Designing a nanobody against an archaeal CRM domain

A glutamate next to a patch of leucine, isoleucine and valine side chains marked this site on the CRM domain-containing protein of Sulfodiicoccus acidiphilus. The site lay mostly on strands and included many lysines and arginines.

Target sequence: MSVGKRGLTEGSLNEISKRLKREGILKVRMRVAVEDRERFAVDASRRLGAKLLEVRGNTFIVVRDEASTGRGKGSS

Starting nanobody: QVQLAESGGGLVQAGGSLRLSCAASGRLSGYYWVGWFRQAPGKERDFVAGISLIYGSTYYADSVKGRFTITRDNYKNTLYLQMDSLKPEDTAVYYCKGPEKEEDPAEDPNVWGQGTLVTVSS

The two are predicted to dock like this:
């Protein structure tokens, strides 16, 4: 899945979140030339409510945030 | 389409151990990351543990850290999840899944395997 800085709209974040729920783990490609790739990935992951596993080249790997710490919102 | 097949589940008493296997239908080297997930009855799938197949780095959910260990077979194509000090709350169907290095344009990468059931009795 690919995003640029402009691709982090409310709509694209919602779509990424839906795909992440379905797939469990998602590879996201950044189309980012000048910004710090790690900072971009951290911000995106925070906005998704997801856990950032790795930033590598122009990609980053995320998983659902619920698995990272507390279980505040399970299927209950 | 790339599939990962889970095995090694079973019934075990609390405090016991199990080792799960994750076998790739193709080459395991075709993945960036492989993660283990679990789904308890009536709950969503939660991340358990993962390994970078490029760097070998591992990551664990807080609830399993120190009890579970993910390892890689030297001959490739298989990852293991060693589960020690098992608790009843670890009861779930366990899955392995990961993003590939190359996306398959013909298939949806969102397919989950059948999983392997782990039941931890008290």
């Amino acid at each position: 899945m690919s995003v640029g800085k402009r691709g982090l709209t409310e709509g694209s974040l919602n779509e990424i979140s839906k795909r992440l729920k379905r797939e469990g783990i998602l590879k996201v490609r950044m189309r980012v030339a000048v910004e710090d790739r790690e900072r971009f990935a951290v911000d995106a992951s925070r906005r998704l409510g997801a856990k950032l596993l790795e930033v590598r080249g122009n990609t980053f790997i995320v998983v659902r945030d619920e698995a990272s710490t507390g279980r505040g919102k399970g299927s209950s | 389409q790339v599939q990962l097949a889970e095995s090694g589940g079973g019934l075990v008493q609390a405090g016991g151990s199990l080792r799960l296997s994750c076998a790739a239908s193709g080459r395991l080297s075709g993945y960036y990351w492989v993660g283990w997930f679990r789904q308890a009855p009536g709950k969503e799938r939660d991340f358990v543990a993962g390994i970078s197949l490029i760097y070998g780095s591992t990551y664990y959910a807080d609830s399993v850290k120190g009890r579970f260990t993910i390892t890689r077979d030297n001959y490739k194509n298989t990852l293991y999840l060693q589960m020690d000090s098992l608790k009843p709350e670890d009861t779930a169907v366990y899955y392995c899944k990961g993003p590939e290095k190359e996306e398959d344009p013909a298939e949806d990468p969102n397919v989950w395997g059948q999983g392997t059931l782990v039941t931890v009795s008290s």

All structures and effects on binding came from computation, not experiment. Each round altered the working design, the best binder so far, and changes were discarded unless described as kept.

Round 1 paired W33Y with N110D. The binder's W33, in CDR1, had rested on target L53 and I61 and hydrogen-bonded to E54, while N110, in CDR3, had touched target R22. The pair was predicted to weaken binding. No reliable model of the complex emerged to show why.

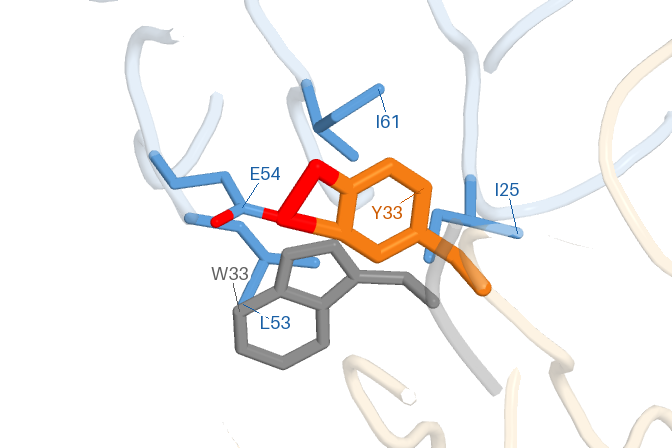
W33Y near target I25, L53, E54 and I61, with the old side chain gray, the new one orange and target residues blue. The close-ups each come from a single predicted structure, whose polar contacts are dashed; the text counts only contacts that most of the models share.

Round 2 tried W33F, replacing the same tryptophan over target L53, E54 and I61. The predicted effect was positive, and the change was kept. Phenylalanine gave up E54 and lay against target I25, L53 and I61, suggesting that a nonpolar ring suited this patch better than a hydrogen-bonding one.

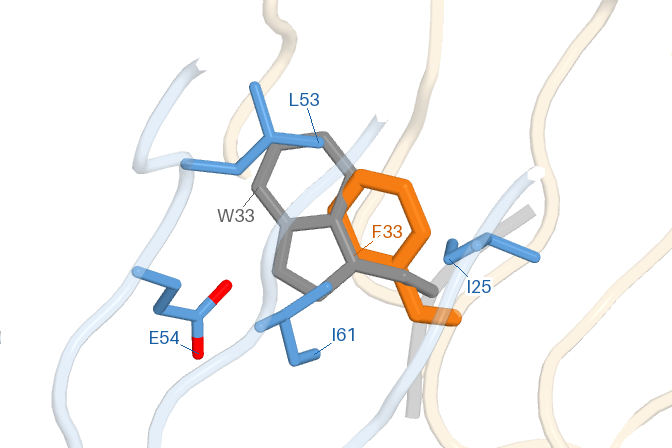
W33F with target I25, L53, E54 and I61.

Round 3 combined S52V in CDR2 with E103G in CDR3. The serine had grazed target E54, and the glutamate had no lasting partner. The variant was inferior by the score. Valine also only grazed E54, and binder R38 gained a salt bridge to target E66, so the contacts did not explain the loss.

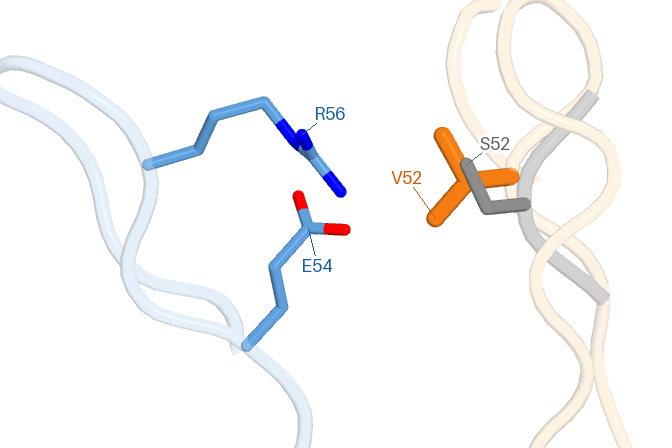
S52V beside target E54 and R56.

Round 4 made F33Y and E103D, altering the ring on target I25, L53 and I61 and the same unengaged glutamate. This was expected to reduce affinity. The binder could not be placed with confidence. A hydroxyl may suit that greasy patch poorly, although tyrosine was never tested alone.

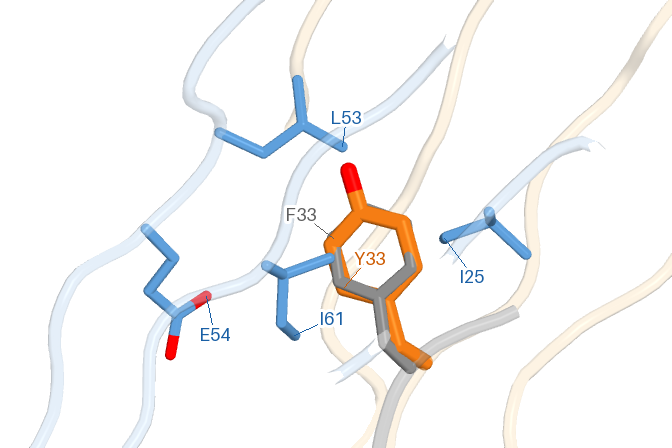
F33Y among target I25, L53, E54 and I61.

Round 5 tested S52V by itself, at the serine bordering target E54. It was predicted to impair binding severely. The modelled arrangement was too uncertain to supply a reason.

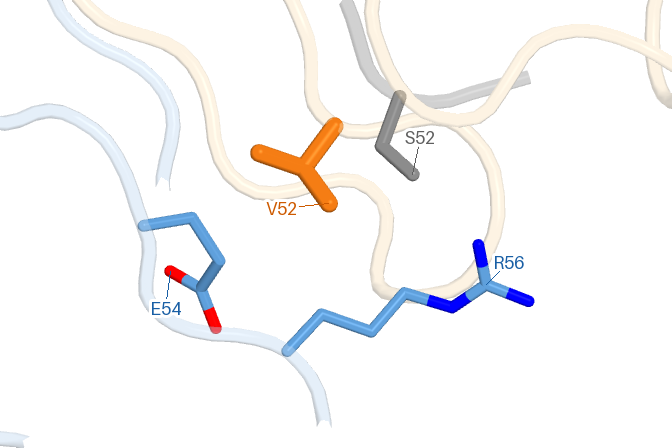
S52V near target E54 and R56.

Round 6 introduced P99S and N110Y in CDR3. The proline had lain along target I25, L26 and K27, and the asparagine had brushed target R22 and E23. The predicted effect was negative, and no dependable structure resulted. Losing proline's nonpolar contact was one possible cause.

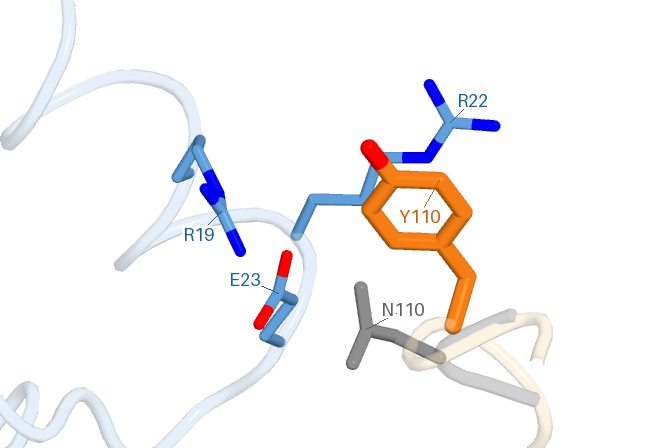
N110Y with target R19, R22 and E23.

Round 7 brought L53W and P99M. The binder's own L53, in CDR2, had no steady contact, whereas P99 sat on the target strand from I25 to K27. Together they were predicted to strengthen binding, and both were kept. The tryptophan stayed unengaged, while methionine reached target I25, K27 and I61, the last of which binder F33 released. A long nonpolar chain plausibly fitted here, but neither change was isolated.

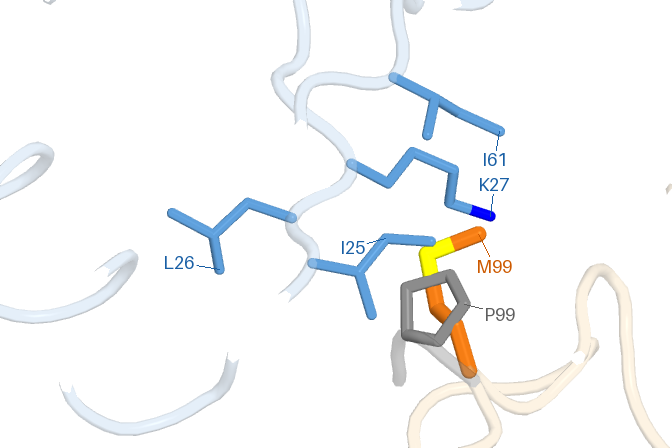
P99M against target I25, L26, K27 and I61.

Round 8 joined F33H to K97R in CDR3. The phenylalanine had covered target I25 and L53, and the lysine had hydrogen-bonded to the backbone of target E23. The result was inferior by the score. Arginine preserved that bond, but histidine left the hydrophobic pair for target E54, which may have been the cost.

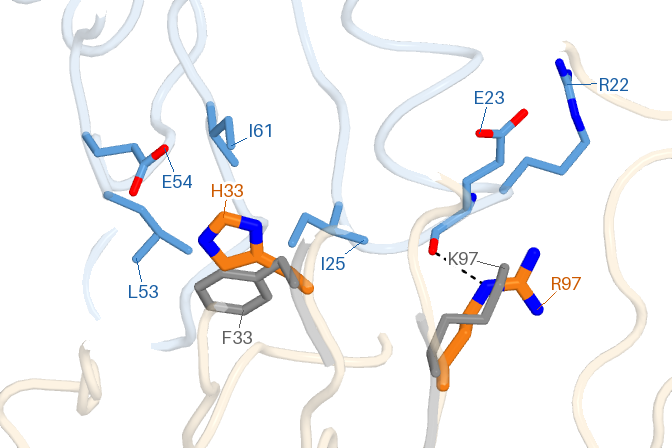
F33H and K97R with target E23, I25, L53 and E54.

Round 9 applied F33A to the ring on target I25 and L53, and E102V to a CDR3 residue without a partner. A large reduction in affinity was expected. No trustworthy placement was found, though alanine was probably too small to cover the patch.

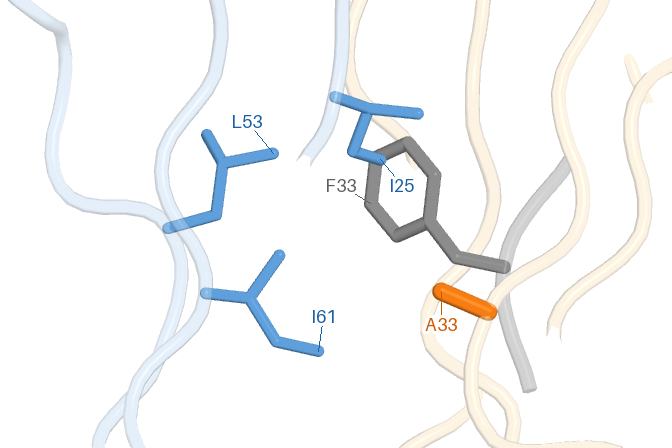
F33A facing target I25, L53 and I61.

Round 10 replaced two tyrosines through Y32F in CDR1 and Y55N in CDR2. The first had skimmed target K27, and the second had leaned on target R56. Binding was predicted to weaken. F32 now met target R56 and I61, and N55 hydrogen-bonded to target E54. These gains perhaps failed to repay the loss of the ring at 55.

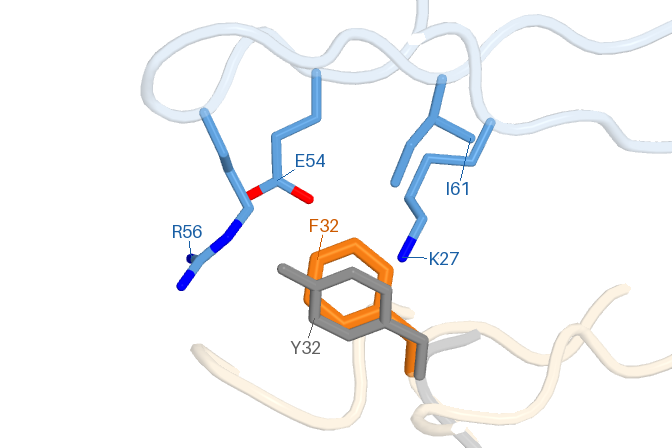
Y32F with target K27, E54, R56 and I61.

Round 11 made Y32R alone, at the tyrosine lightly touching target K27. The predicted effect was negative. Arginine hydrogen-bonded to target T59 and touched I61, but it brought a positive charge close to K27, and repulsion likely contributed.

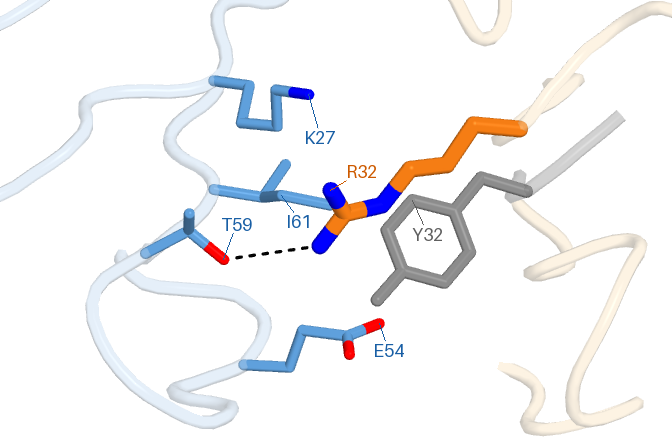
Y32R near target K27, E54, T59 and I61.

Round 12 changed CDR2 with S57G and Y59F. The serine had just reached target R56, while the tyrosine had rested on target L53 and hydrogen-bonded to E54. The pair was predicted to impair binding. Glycine made no steady contact and phenylalanine retained only L53, hinting that the tyrosine hydroxyl was useful.

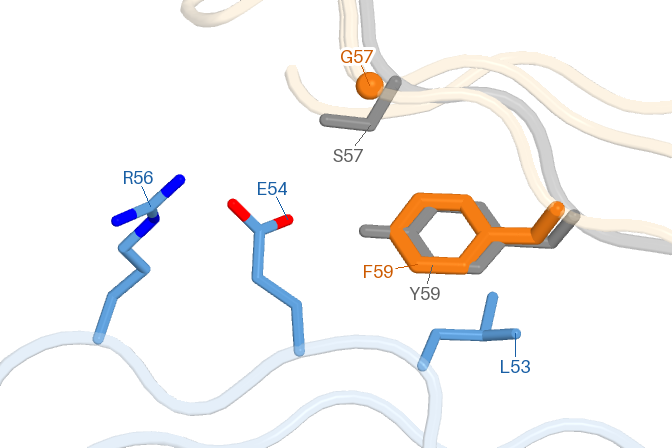
Y59F and S57G beside target L53, E54 and R56.

Round 13 combined Y55L, at the ring on target R56, with K97R, at the lysine bonded to target E23. This was expected to reduce affinity. Arginine again held the backbone bond, but leucine lost R56 and scarcely reached target E54. Aromatic rings often stack well on arginine, so that loss may have mattered.

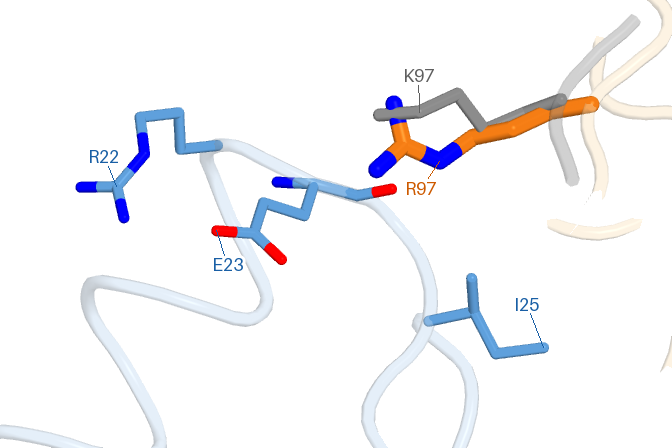
K97R with target R22, E23 and I25.

Round 14 paired S52V with A106E in CDR3. The serine still grazed target E54, and the alanine had no stable contact. The variant was superior by the score and became the working design. Neither new side chain gained a partner, though binder Y32 acquired a hydrogen bond to target R56. The contacts left it unclear why valine fared differently here; A106E or the changes kept in round 7 could have been responsible.

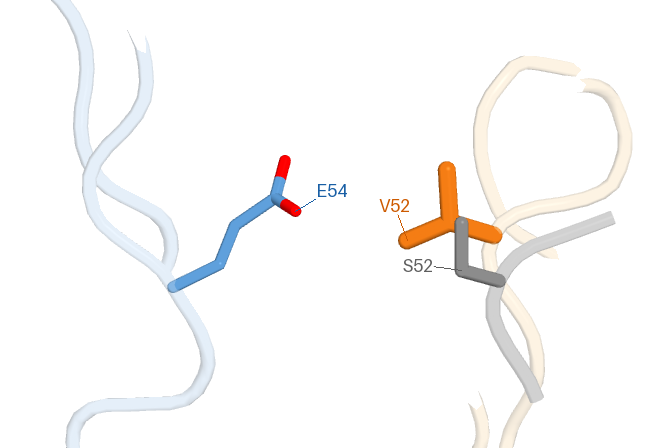
S52V next to target E54.

Round 15 altered CDR3 with E102T, P109V and N110H. The glutamate had been unengaged, the proline had touched target E23, and the asparagine had touched target R22. The set was predicted to improve binding and was kept. T102 and V109 made no steady contact, while H110 settled on target E23 and I25. Binder K97 regained a backbone bond to E23, lost in round 14, and added a salt bridge. A firmer hold around E23 was the likely shared benefit.

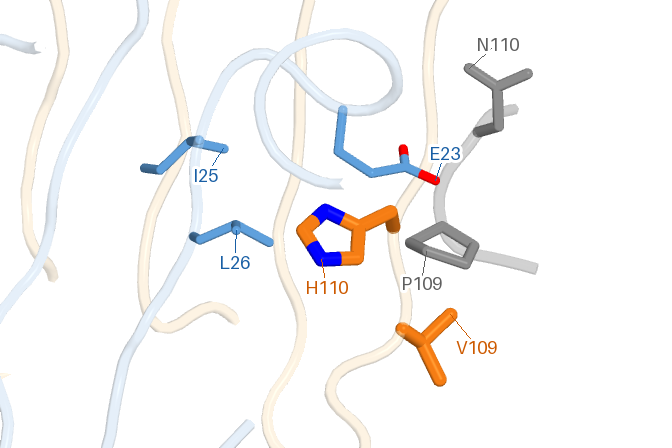
N110H and P109V near target E23, I25 and L26, with the old binder laid onto the new pose.

Round 16 tested M99Q, where methionine lay along target I25, L26 and K27. The change was predicted to weaken binding. Glutamine only brushed I25 and K27, and binder D108 lost its salt bridge to K27. Since the two side chains are similar in size, polarity was the probable problem.

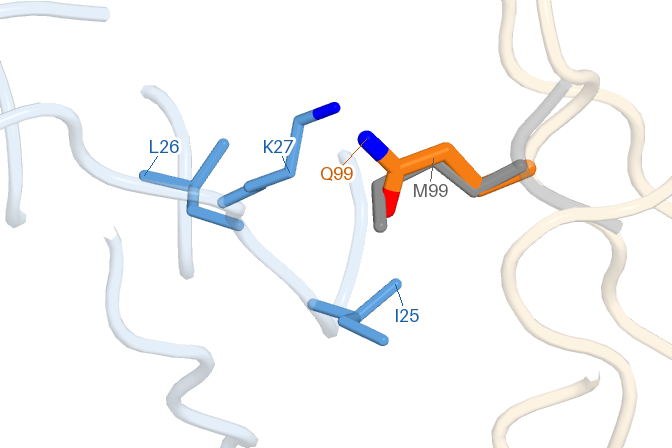
M99Q along target I25, L26 and K27.

Round 17 made F33L at the ring spanning target I25 and L53. It was inferior by the score. Leucine held only I25, suggesting that hydrophobic character was not enough without the ring's reach.

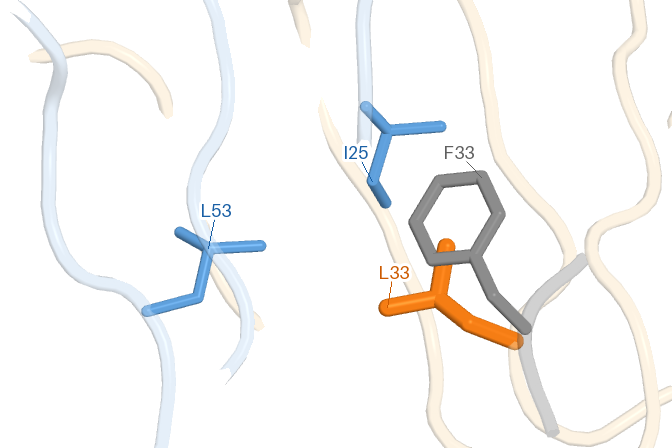
F33L with target I25 and L53.

Round 18 combined Y59I and M99D. The tyrosine had engaged target L53 and E54, and the methionine target I25 through K27. The predicted effect was strongly negative. The binder sat differently, with I59 on target V63 and R64 and D99 hardly reaching target I25. Disturbing both contacts, and setting a charge beside nonpolar surface, may have displaced it.

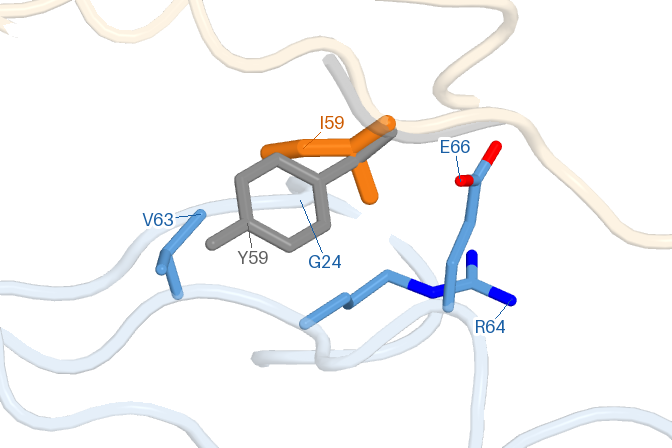
Y59I near target G24, V63, R64 and E66, with the old binder laid onto the new pose.

The best design overall came from round 15 and carried W33F, S52V, L53W, P99M, E102T, A106E, P109V and N110H. It was predicted to bind far better than the starting nanobody, with moderate confidence in the modelled interface.

Final sequence: QVQLAESGGGLVQAGGSLRLSCAASGRLSGYYFVGWFRQAPGKERDFVAGIVWIYGSTYYADSVKGRFTITRDNYKNTLYLQMDSLKPEDTAVYYCKGMEKTEDPEEDVHVWGQGTLVTVSS

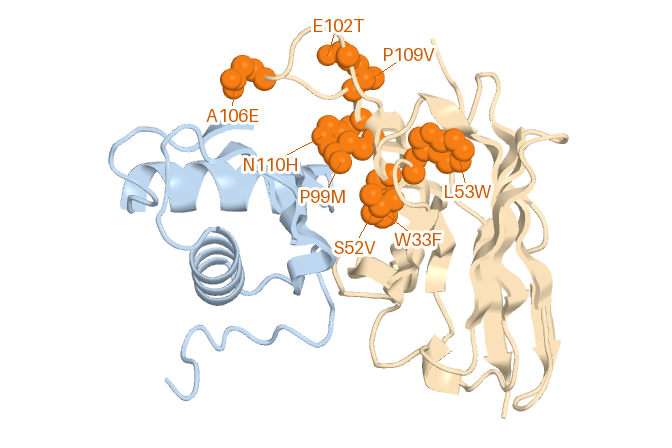
The final complex, with the target pale blue, the binder pale orange and side chains differing from the start as orange spheres.

The predictions favored nonpolar cover for the target's strands: phenylalanine at binder position 33 over target I25 and L53, and methionine at 99 along target I25 to K27, flanked by the unchanged framework residues F37 and F47. Around this center they favored tyrosine at 59 bonding to target E54, tyrosines at 32 and 55, and lysine at 97 with histidine at 110 against target E23, although most of that evidence came from combined changes. In the final model, the binder's acidic E106, E107 and D108 formed salt bridges with target R31, R19 and K27, respectively. The predictions argued against smaller or more polar side chains at 33, polar ones at 99, and a positive charge at 32 beside target K27.